Nanobody substitutions against a DUF86 domain-containing protein

A glutamate projects from a helix in an acid-rich patch of the target, a DUF86 domain-containing protein from Thermotogota. The binder is a nanobody, and both chains are numbered sequentially. All structures and binding effects here are a model's presumably sensible estimates, not measurements.

Target sequence: MRSYVKYEKELEHEYREKLNEAKRLGDVGDVFVEYAFKLLKMVKPELDDSLIEDIAFDPENPKGYKLIENLRRELEEEFNSSDLPAILERMAKAAAHRYEHILKDNDRTDVFRKAP

Starting nanobody: EVQLLESGGGEVQPGGSLRLSCAASGFTVSNSFVSWYRQAPGKQREWVSTILLTGDTIYAESVKGRFTISRDNAKNTLYLQMSSLRAEDTAVYYCATAGITYRFTPRFQYPYWGQGTLVTVKP

Here is the predicted structure of the unmutated complex.
Amino acid sequence: MRSYVKYEKELEHEYREKLNEAKRLGDVGDVFVEYAFKLLKMVKPELDDSLIEDIAFDPENPKGYKLIENLRRELEEEFNSSDLPAILERMAKAAAHRYEHILKDNDRTDVFRKAP
Amino acid sequence: EVQLLESGGGEVQPGGSLRLSCAASGFTVSNSFVSWYRQAPGKQREWVSTILLTGDTIYAESVKGRFTISRDNAKNTLYLQMSSLRAEDTAVYYCATAGITYRFTPRFQYPYWGQGTLVTVKP
């Protein structure tokens, strides 16, 4: 089974930083999508740019995300033979935690640290 | 509320250029993906280009080298500079964003779309 944890660790600091800066629900999803696509391009550099549109952040999904249509098909082998699903799930769950904070009007500490 | 308003469409000869604008309100263009799509008569809507949160730009293969997406954060406006236009570029062009509420839905169901601006490249 192939491991991609080194790519996860390479992106982790910036990803977490961008998640913490997100102020709106859609912004959280966009952070997840961009960094998930960066990870996928490290795994499979030949992925077409348009495939970014096949990544969905979905905090109501048990895994927190979906890969659909052409992207899921392009990654079938990697998904079945590596830790890629686990990595994407960890990234999606970090985004889901931030998403829930914002939903609840959320962390008053974040409001105080940022302009009103 | 999120609103997007496209402008700049019109008629142009093959090889010509146009610049489309998408004026945004209700969100900040630098905090969200904002994308251009187009739909030709009788065809499915297709993705054209996206500017990412970092400022990086990505393009459909059919427009690479001919179109340039950009944004002006002070004006909260997205642009699409189109050059070397061809008959197959004739379409209604839309800007779209998931910004506030959605990334759950695949590319066909962004919650926020502009009304579109028609680009016609004469035969």
């Amino acid at each position: 089974m192939r491991s991609y944890v080194k790519y996860e660790k390479e992106l982790e600091h910036e990803y977490r930083e961008k998640l913490n800066e997100a102020k709106r629900l859609g912004d959280v999803g966009d952070v997840f999508v961009e960094y998930a696509f960066k990870l996928l391009k490290m795994v499979k550099p030949e992925l077409d740019d348009s495939l970014i549109e096949d990544i969905a952040f979905d905090p109501e999904n048990p895994k927190g995300y979906k890969l659909i249509e052409n992207l899921r098909r392009e990654l079938e082998e990697e998904f079945n033979s590596s830790d890629l699903p686990a990595i994407l799930e960890r990234m999606a769950k970090a985004a889901a935690h931030r998403y829930e904070h914002i939903l609840k009007d959320n962390d008053r500490t974040d409001v105080f640290r940022k302009a009103p | 509320e999120v609103q997007l308003l496209e402008s700049g469409g019109g008629e142009v000869q093959p090889g010509g250029s146009l610049r489309l604008s998408c004026a945004a309100s209700g969100f900040t263009v630098s905090n969200s993906f904002v994308s251009w799509y187009r739909q030709a008569p009788g065809k499915q809507r297709e993705w054209v280009s996206t500017i990412l949160l970092t400022g990086d730009t990505i393009y459909a293969e059919s427009v690479k080298g001919r179109f340039t997406i950009s944004r002006d954060n002070a004006k909260n406006t997205l642009y699409l500079q189109m050059s070397s236009l061809r008959a197959e570029d004739t379409a209604v062009y839309y800007c779209a964003t998931a910004g506030i509420t959605y990334r759950f839905t695949p590319r066909f169901q962004y919650p926020y779309w502009g009304q579109g601006t028609l680009v016609t490249v004469k035969p």

Each design is compared with the parent, the best design so far, and its substitutions are dropped unless it becomes the new parent.

Binder L52, in CDR2, rests against that glutamate, target E34. What does L52K do?

Prediction: The design ranks far worse, and no reliable pose emerges. Despite the acid nearby, this position probably needs a nonpolar side chain.

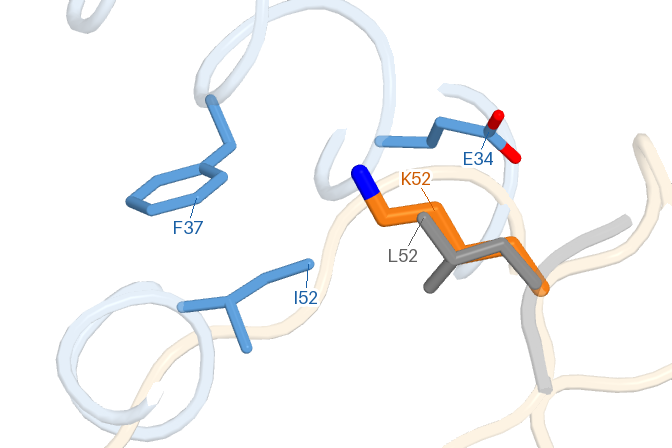
L52K laid onto the parent's pose, with the old side chain gray, the new one orange and target E34, F37 and I52 blue. Only one of the repeated predictions is pictured each time, with dashes for its possible hydrogen bonds; the text goes by what most predictions agree on, which may be fewer bonds.

In CDR3, binder R103 forms a salt bridge with target D30, while Y110 has no lasting contact. How does R103P with Y110L fare?

Prediction: Predicted binding is essentially unchanged. The pose shifts, P103 grazes target F57, L110 finds no steady partner and binder P106 leaves target I68. The salt bridge appears dispensable.

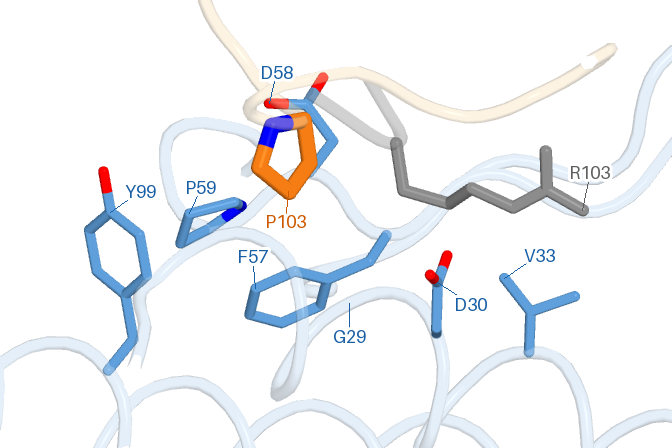
R103P near target D30, V33 and F57.

Binder L53, in CDR2, lies against target D30 and V31, with a backbone hydrogen bond to E34. F108, in CDR3, has no steady partner. What follows from L53R with F108Y?

Prediction: The pair is computed to be highly unfavorable, leaving the pose uncertain. Lost leucine packing is a plausible cause, though neither substitution is tested alone.

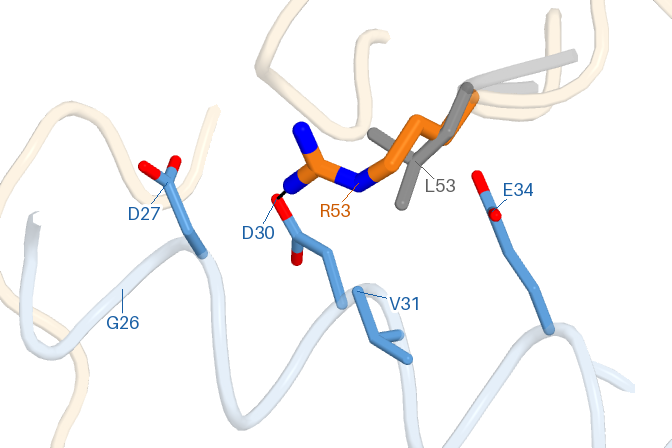
L53R near target D30, V31 and E34.

Binder F33, in CDR1, covers target D30, V33 and E34, with a backbone hydrogen bond to D30. G99, in CDR3, brushes target G26 and D27. What about F33Y with G99H?

Prediction: This design underperforms in silico and cannot be placed reliably. Both substitutions add bulk and polarity, so either might crowd the interface.

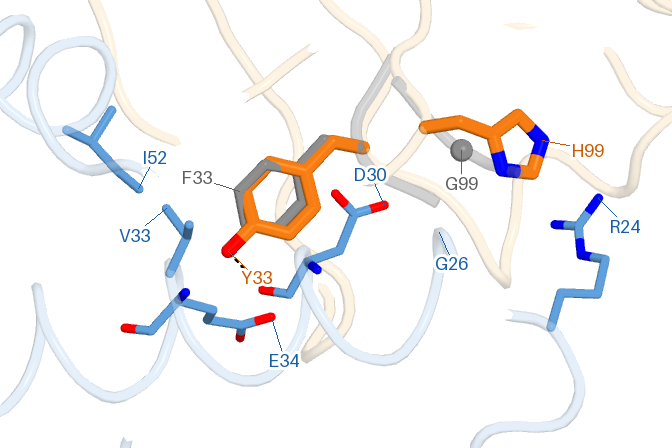
F33Y and G99H near target G26, D30, V33 and E34.

Binder I58, in CDR2, contacts target D49 and I52. How does I58R compare?

Prediction: Predicted binding is reduced, with no dependable pose. Any attraction to target D49 apparently fails to repay the loss of nonpolar packing.

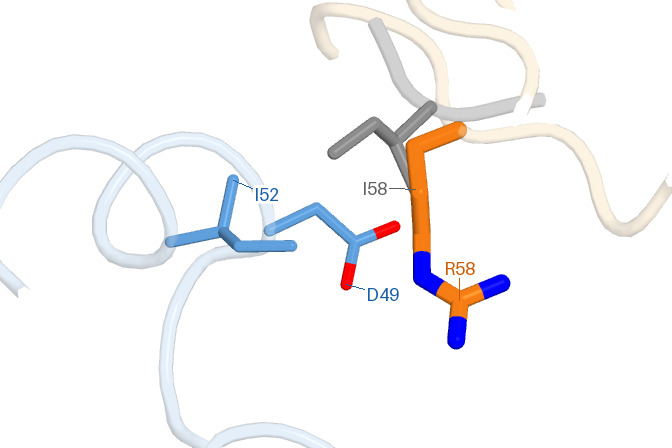
I58R beside target D49 and I52.

What if the same isoleucine, against target D49 and I52, undergoes I58L?

Prediction: Predicted binding is improved, and this design becomes the parent. L58 keeps both neighbors and also reaches target F37, while binder S32 gains a hydrogen bond to target R24. Leucine branches farther from the backbone, which probably suits this hydrophobic patch.

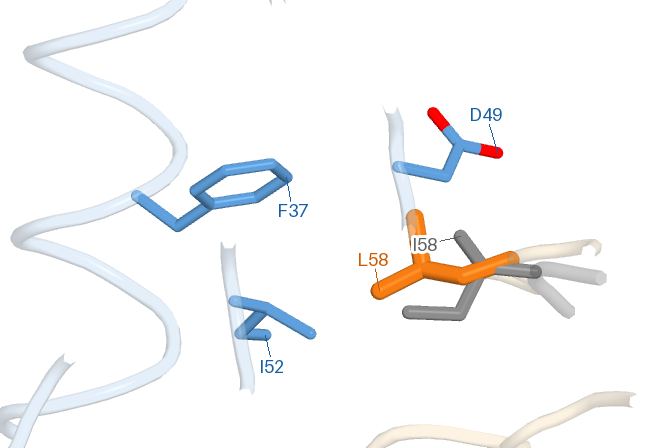
I58L beside target F37, D49 and I52.

In CDR1, S32 now hydrogen-bonds to target R24, and binder F33 still covers target D30, V33 and E34. What is the effect of S32D with F33N?

Prediction: The pair is predicted to destabilize the complex greatly. D32 forms a salt bridge with target R24 but sits near the like charges of D27 and D30, and N33 retains only target D30. Binder L53, F104 and R107 also lose contacts. Repulsion and the missing ring may both contribute.

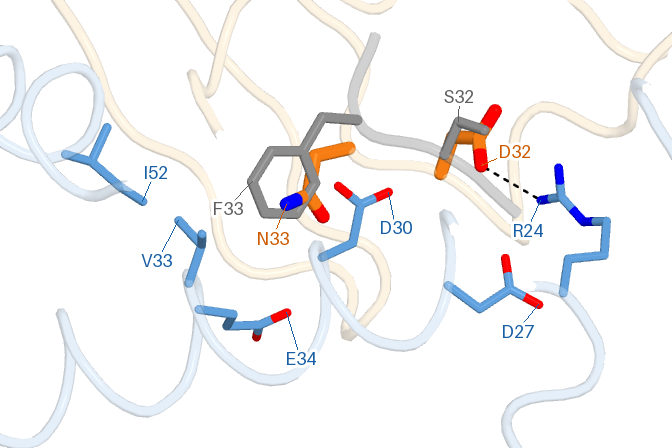
S32D and F33N near target R24, D27, D30 and V33.

Binder T105, in CDR3, makes no persistent contact. Does T105Y matter?

Prediction: The design ranks about the same, and Y105 is equally unengaged. Elsewhere, binder Y37 and T54 gain packing against target E53 and Y35 respectively, while binder R107 loses its salt bridge to target D54.

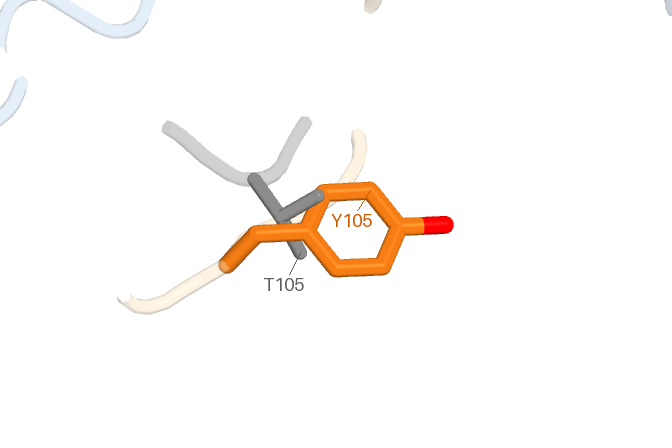
T105Y, with no target residue close enough to draw.

Binder F104, in CDR3, leans on target D58. What does F104H do?

Prediction: Predicted binding holds roughly steady. H104 only skims target K66, suggesting that the phenylalanine contact contributes little.

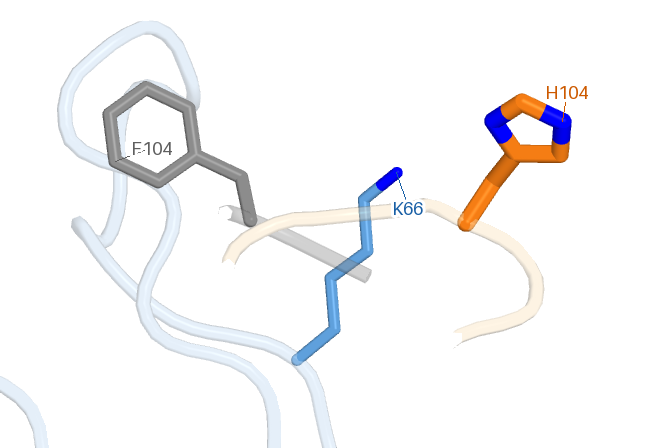
F104H near target K66, with the parent laid onto the new pose.

In CDR3, Y102 touches target G26, G29 and F57 and hydrogen-bonds to the F57 backbone, while binder F108 grazes target E53. How does Y102L with F108R fare?

Prediction: The pair is computed to be about neutral. L102 settles against target Y99, R108 has no steady partner, and binder L52 and F104 lose contact with target I52 and D58 respectively. The contacts do not explain why these losses cost so little.

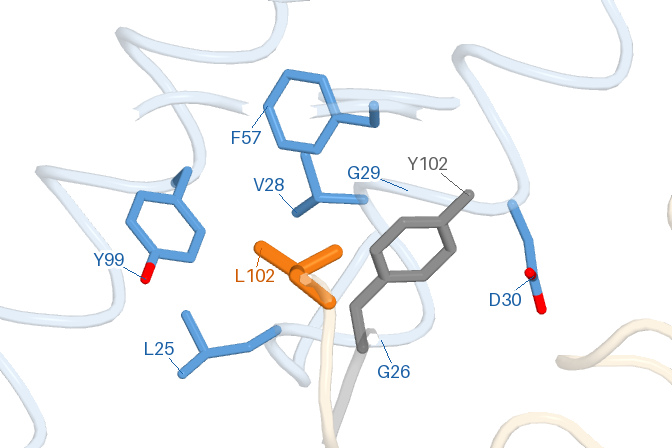
Y102L near target G26, G29, F57 and Y99.

Binder T54, in CDR2, both touches and hydrogen-bonds to target E34. What happens with T54K?

Prediction: Predicted binding is sharply reduced. K54 reaches target E14 for a salt bridge but comes close to the positive target K38, and binder L52 and R107 lose contacts. The new ion pair probably cannot offset that repulsion and the lost hydrogen bond to E34.

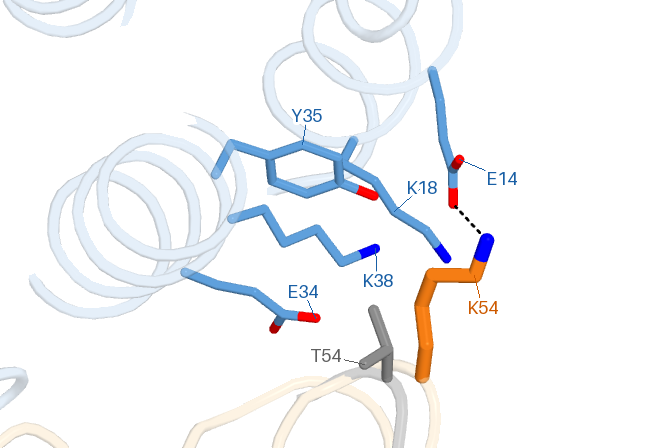
T54K among target E14, E34 and K38.

Binder L58 sits against target F37, D49 and I52, and R107, in CDR3, pairs with target D54. How does L58K with R107N rank?

Prediction: It ranks far worse, with no trustworthy pose. A charge at position 58 is the likelier cause, since I58R also underperforms and the T105Y design tolerates losing the R107 salt bridge, but the substitutions are not separated.

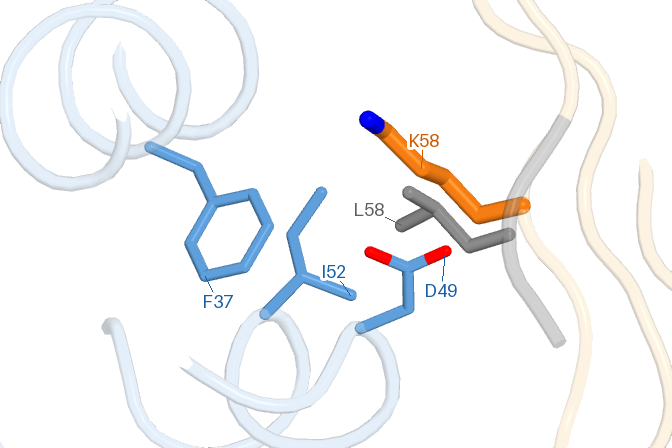
L58K beside target F37, D49 and I52.

In the current parent, binder R103 only brushes target F57. What does R103Q change?

Prediction: The design performs much like the parent in silico. Q103 has no lasting contact, and binder S32 loses its hydrogen bond to target R24. As with proline, position 103 appears tolerant.

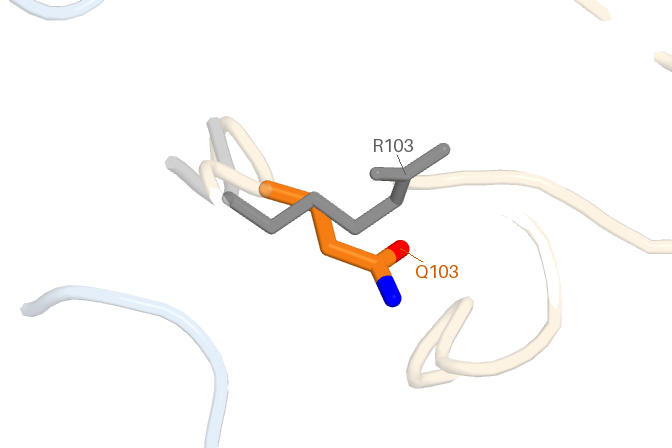
R103Q, with no target residue near enough to draw.

Binder L52 nestles against target E34 and I52. What comes of L52I?

Prediction: The substitution is computed to be strongly unfavorable, and the pose is unresolved. Isoleucine is similarly hydrophobic but branches next to the backbone. Together with L52K, this suggests a need for leucine's particular shape.

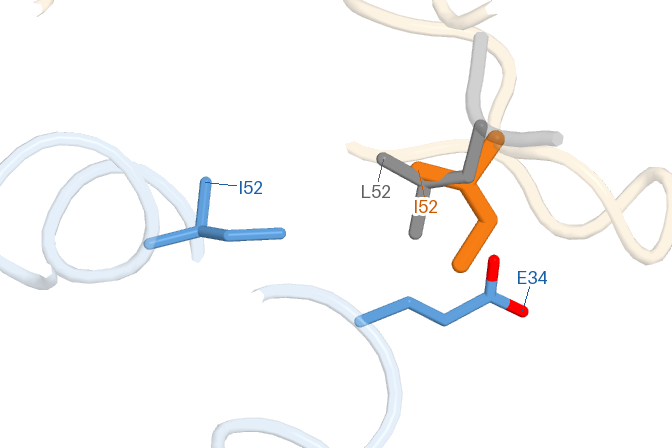
L52I beside target E34 and I52.

In CDR3, P106 rests on target A56 and I68, and binder F108 lightly touches target E53. How does P106R with F108G compare?

Prediction: The design outperforms the parent in silico and replaces it. R106 lies near the like charge of target K66, and G108 still only grazes target E53. These contacts do not explain the gain, and neither substitution can take sole credit.

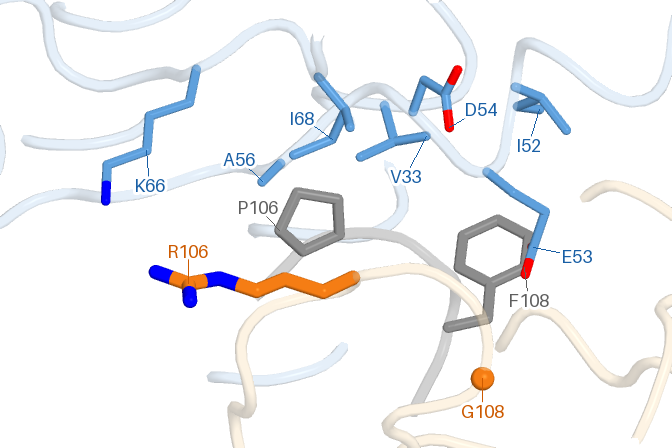
P106R and F108G near target E53, A56, K66 and I68.

Binder I100, in CDR3, lies against target R24. What is the effect of I100G?

Prediction: It is predicted to stabilize the complex, and the design becomes the parent. G100 makes a backbone-to-backbone hydrogen bond with target G26, and binder D56 gains a salt bridge to target K38. Removing the side chain may let the loop bend closer.

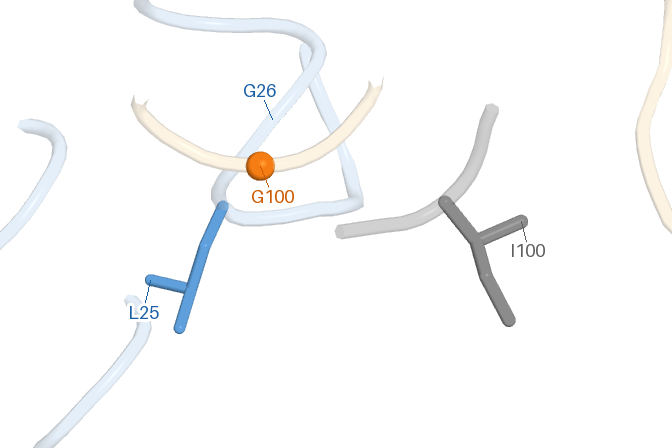
I100G near target L25 and G26, with the earlier binder laid onto the new pose.

Binder F33 now spans target D30, V33, E34 and I52, while binder L58 meets target F37, D49 and I52. What about F33T with L58M?

Prediction: Predicted binding is greatly reduced. T33 scarcely reaches target D30 and M58 loses target I52, although binder Y102 gains packing against target P59 and Y99. Losing the ring probably matters, but methionine may share responsibility.

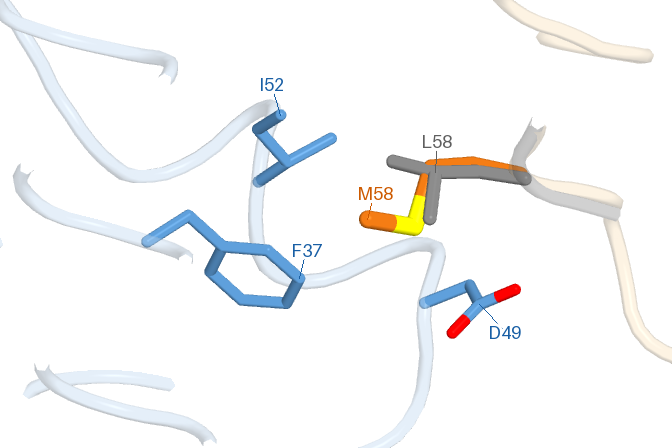
L58M beside target F37, D49 and I52.

The best design overall carries I58L, I100G, P106R and F108G, and ranks far better than the start.

Final nanobody: EVQLLESGGGEVQPGGSLRLSCAASGFTVSNSFVSWYRQAPGKQREWVSTILLTGDTLYAESVKGRFTISRDNAKNTLYLQMSSLRAEDTAVYYCATAGGTYRFTRRGQYPYWGQGTLVTVKP

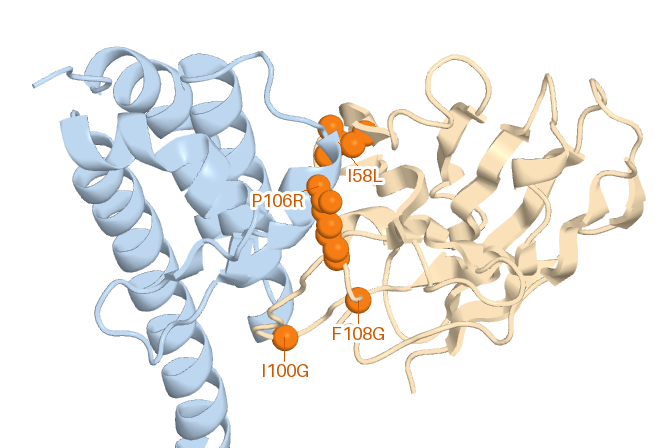
The final complex, with the target pale blue, the binder pale orange and side chains that differ from the start as orange spheres.

The predictions favor a binder that meets this acidic site with closely fitted CDR1 and CDR2 side chains. Around target E34, that means an aromatic F33, leucines at 52 and 53 and a small hydrogen-bonding T54, although positions 33 and 53 are tested only in pairs. Leucine at 58 suits target F37 and I52. Binder framework residues Y37, W47 and K64, never varied, add contacts in the stretch from target D49 to E53.

In CDR3, the predictions favor glycine at 100 and the combination of R106 and G108, and they tolerate the changes tried at 102 to 105. They disfavor designs that replace F33, alter the branching at 52, or put lysine or arginine at 52, 53, 54 or 58, however acidic the surrounding target surface is.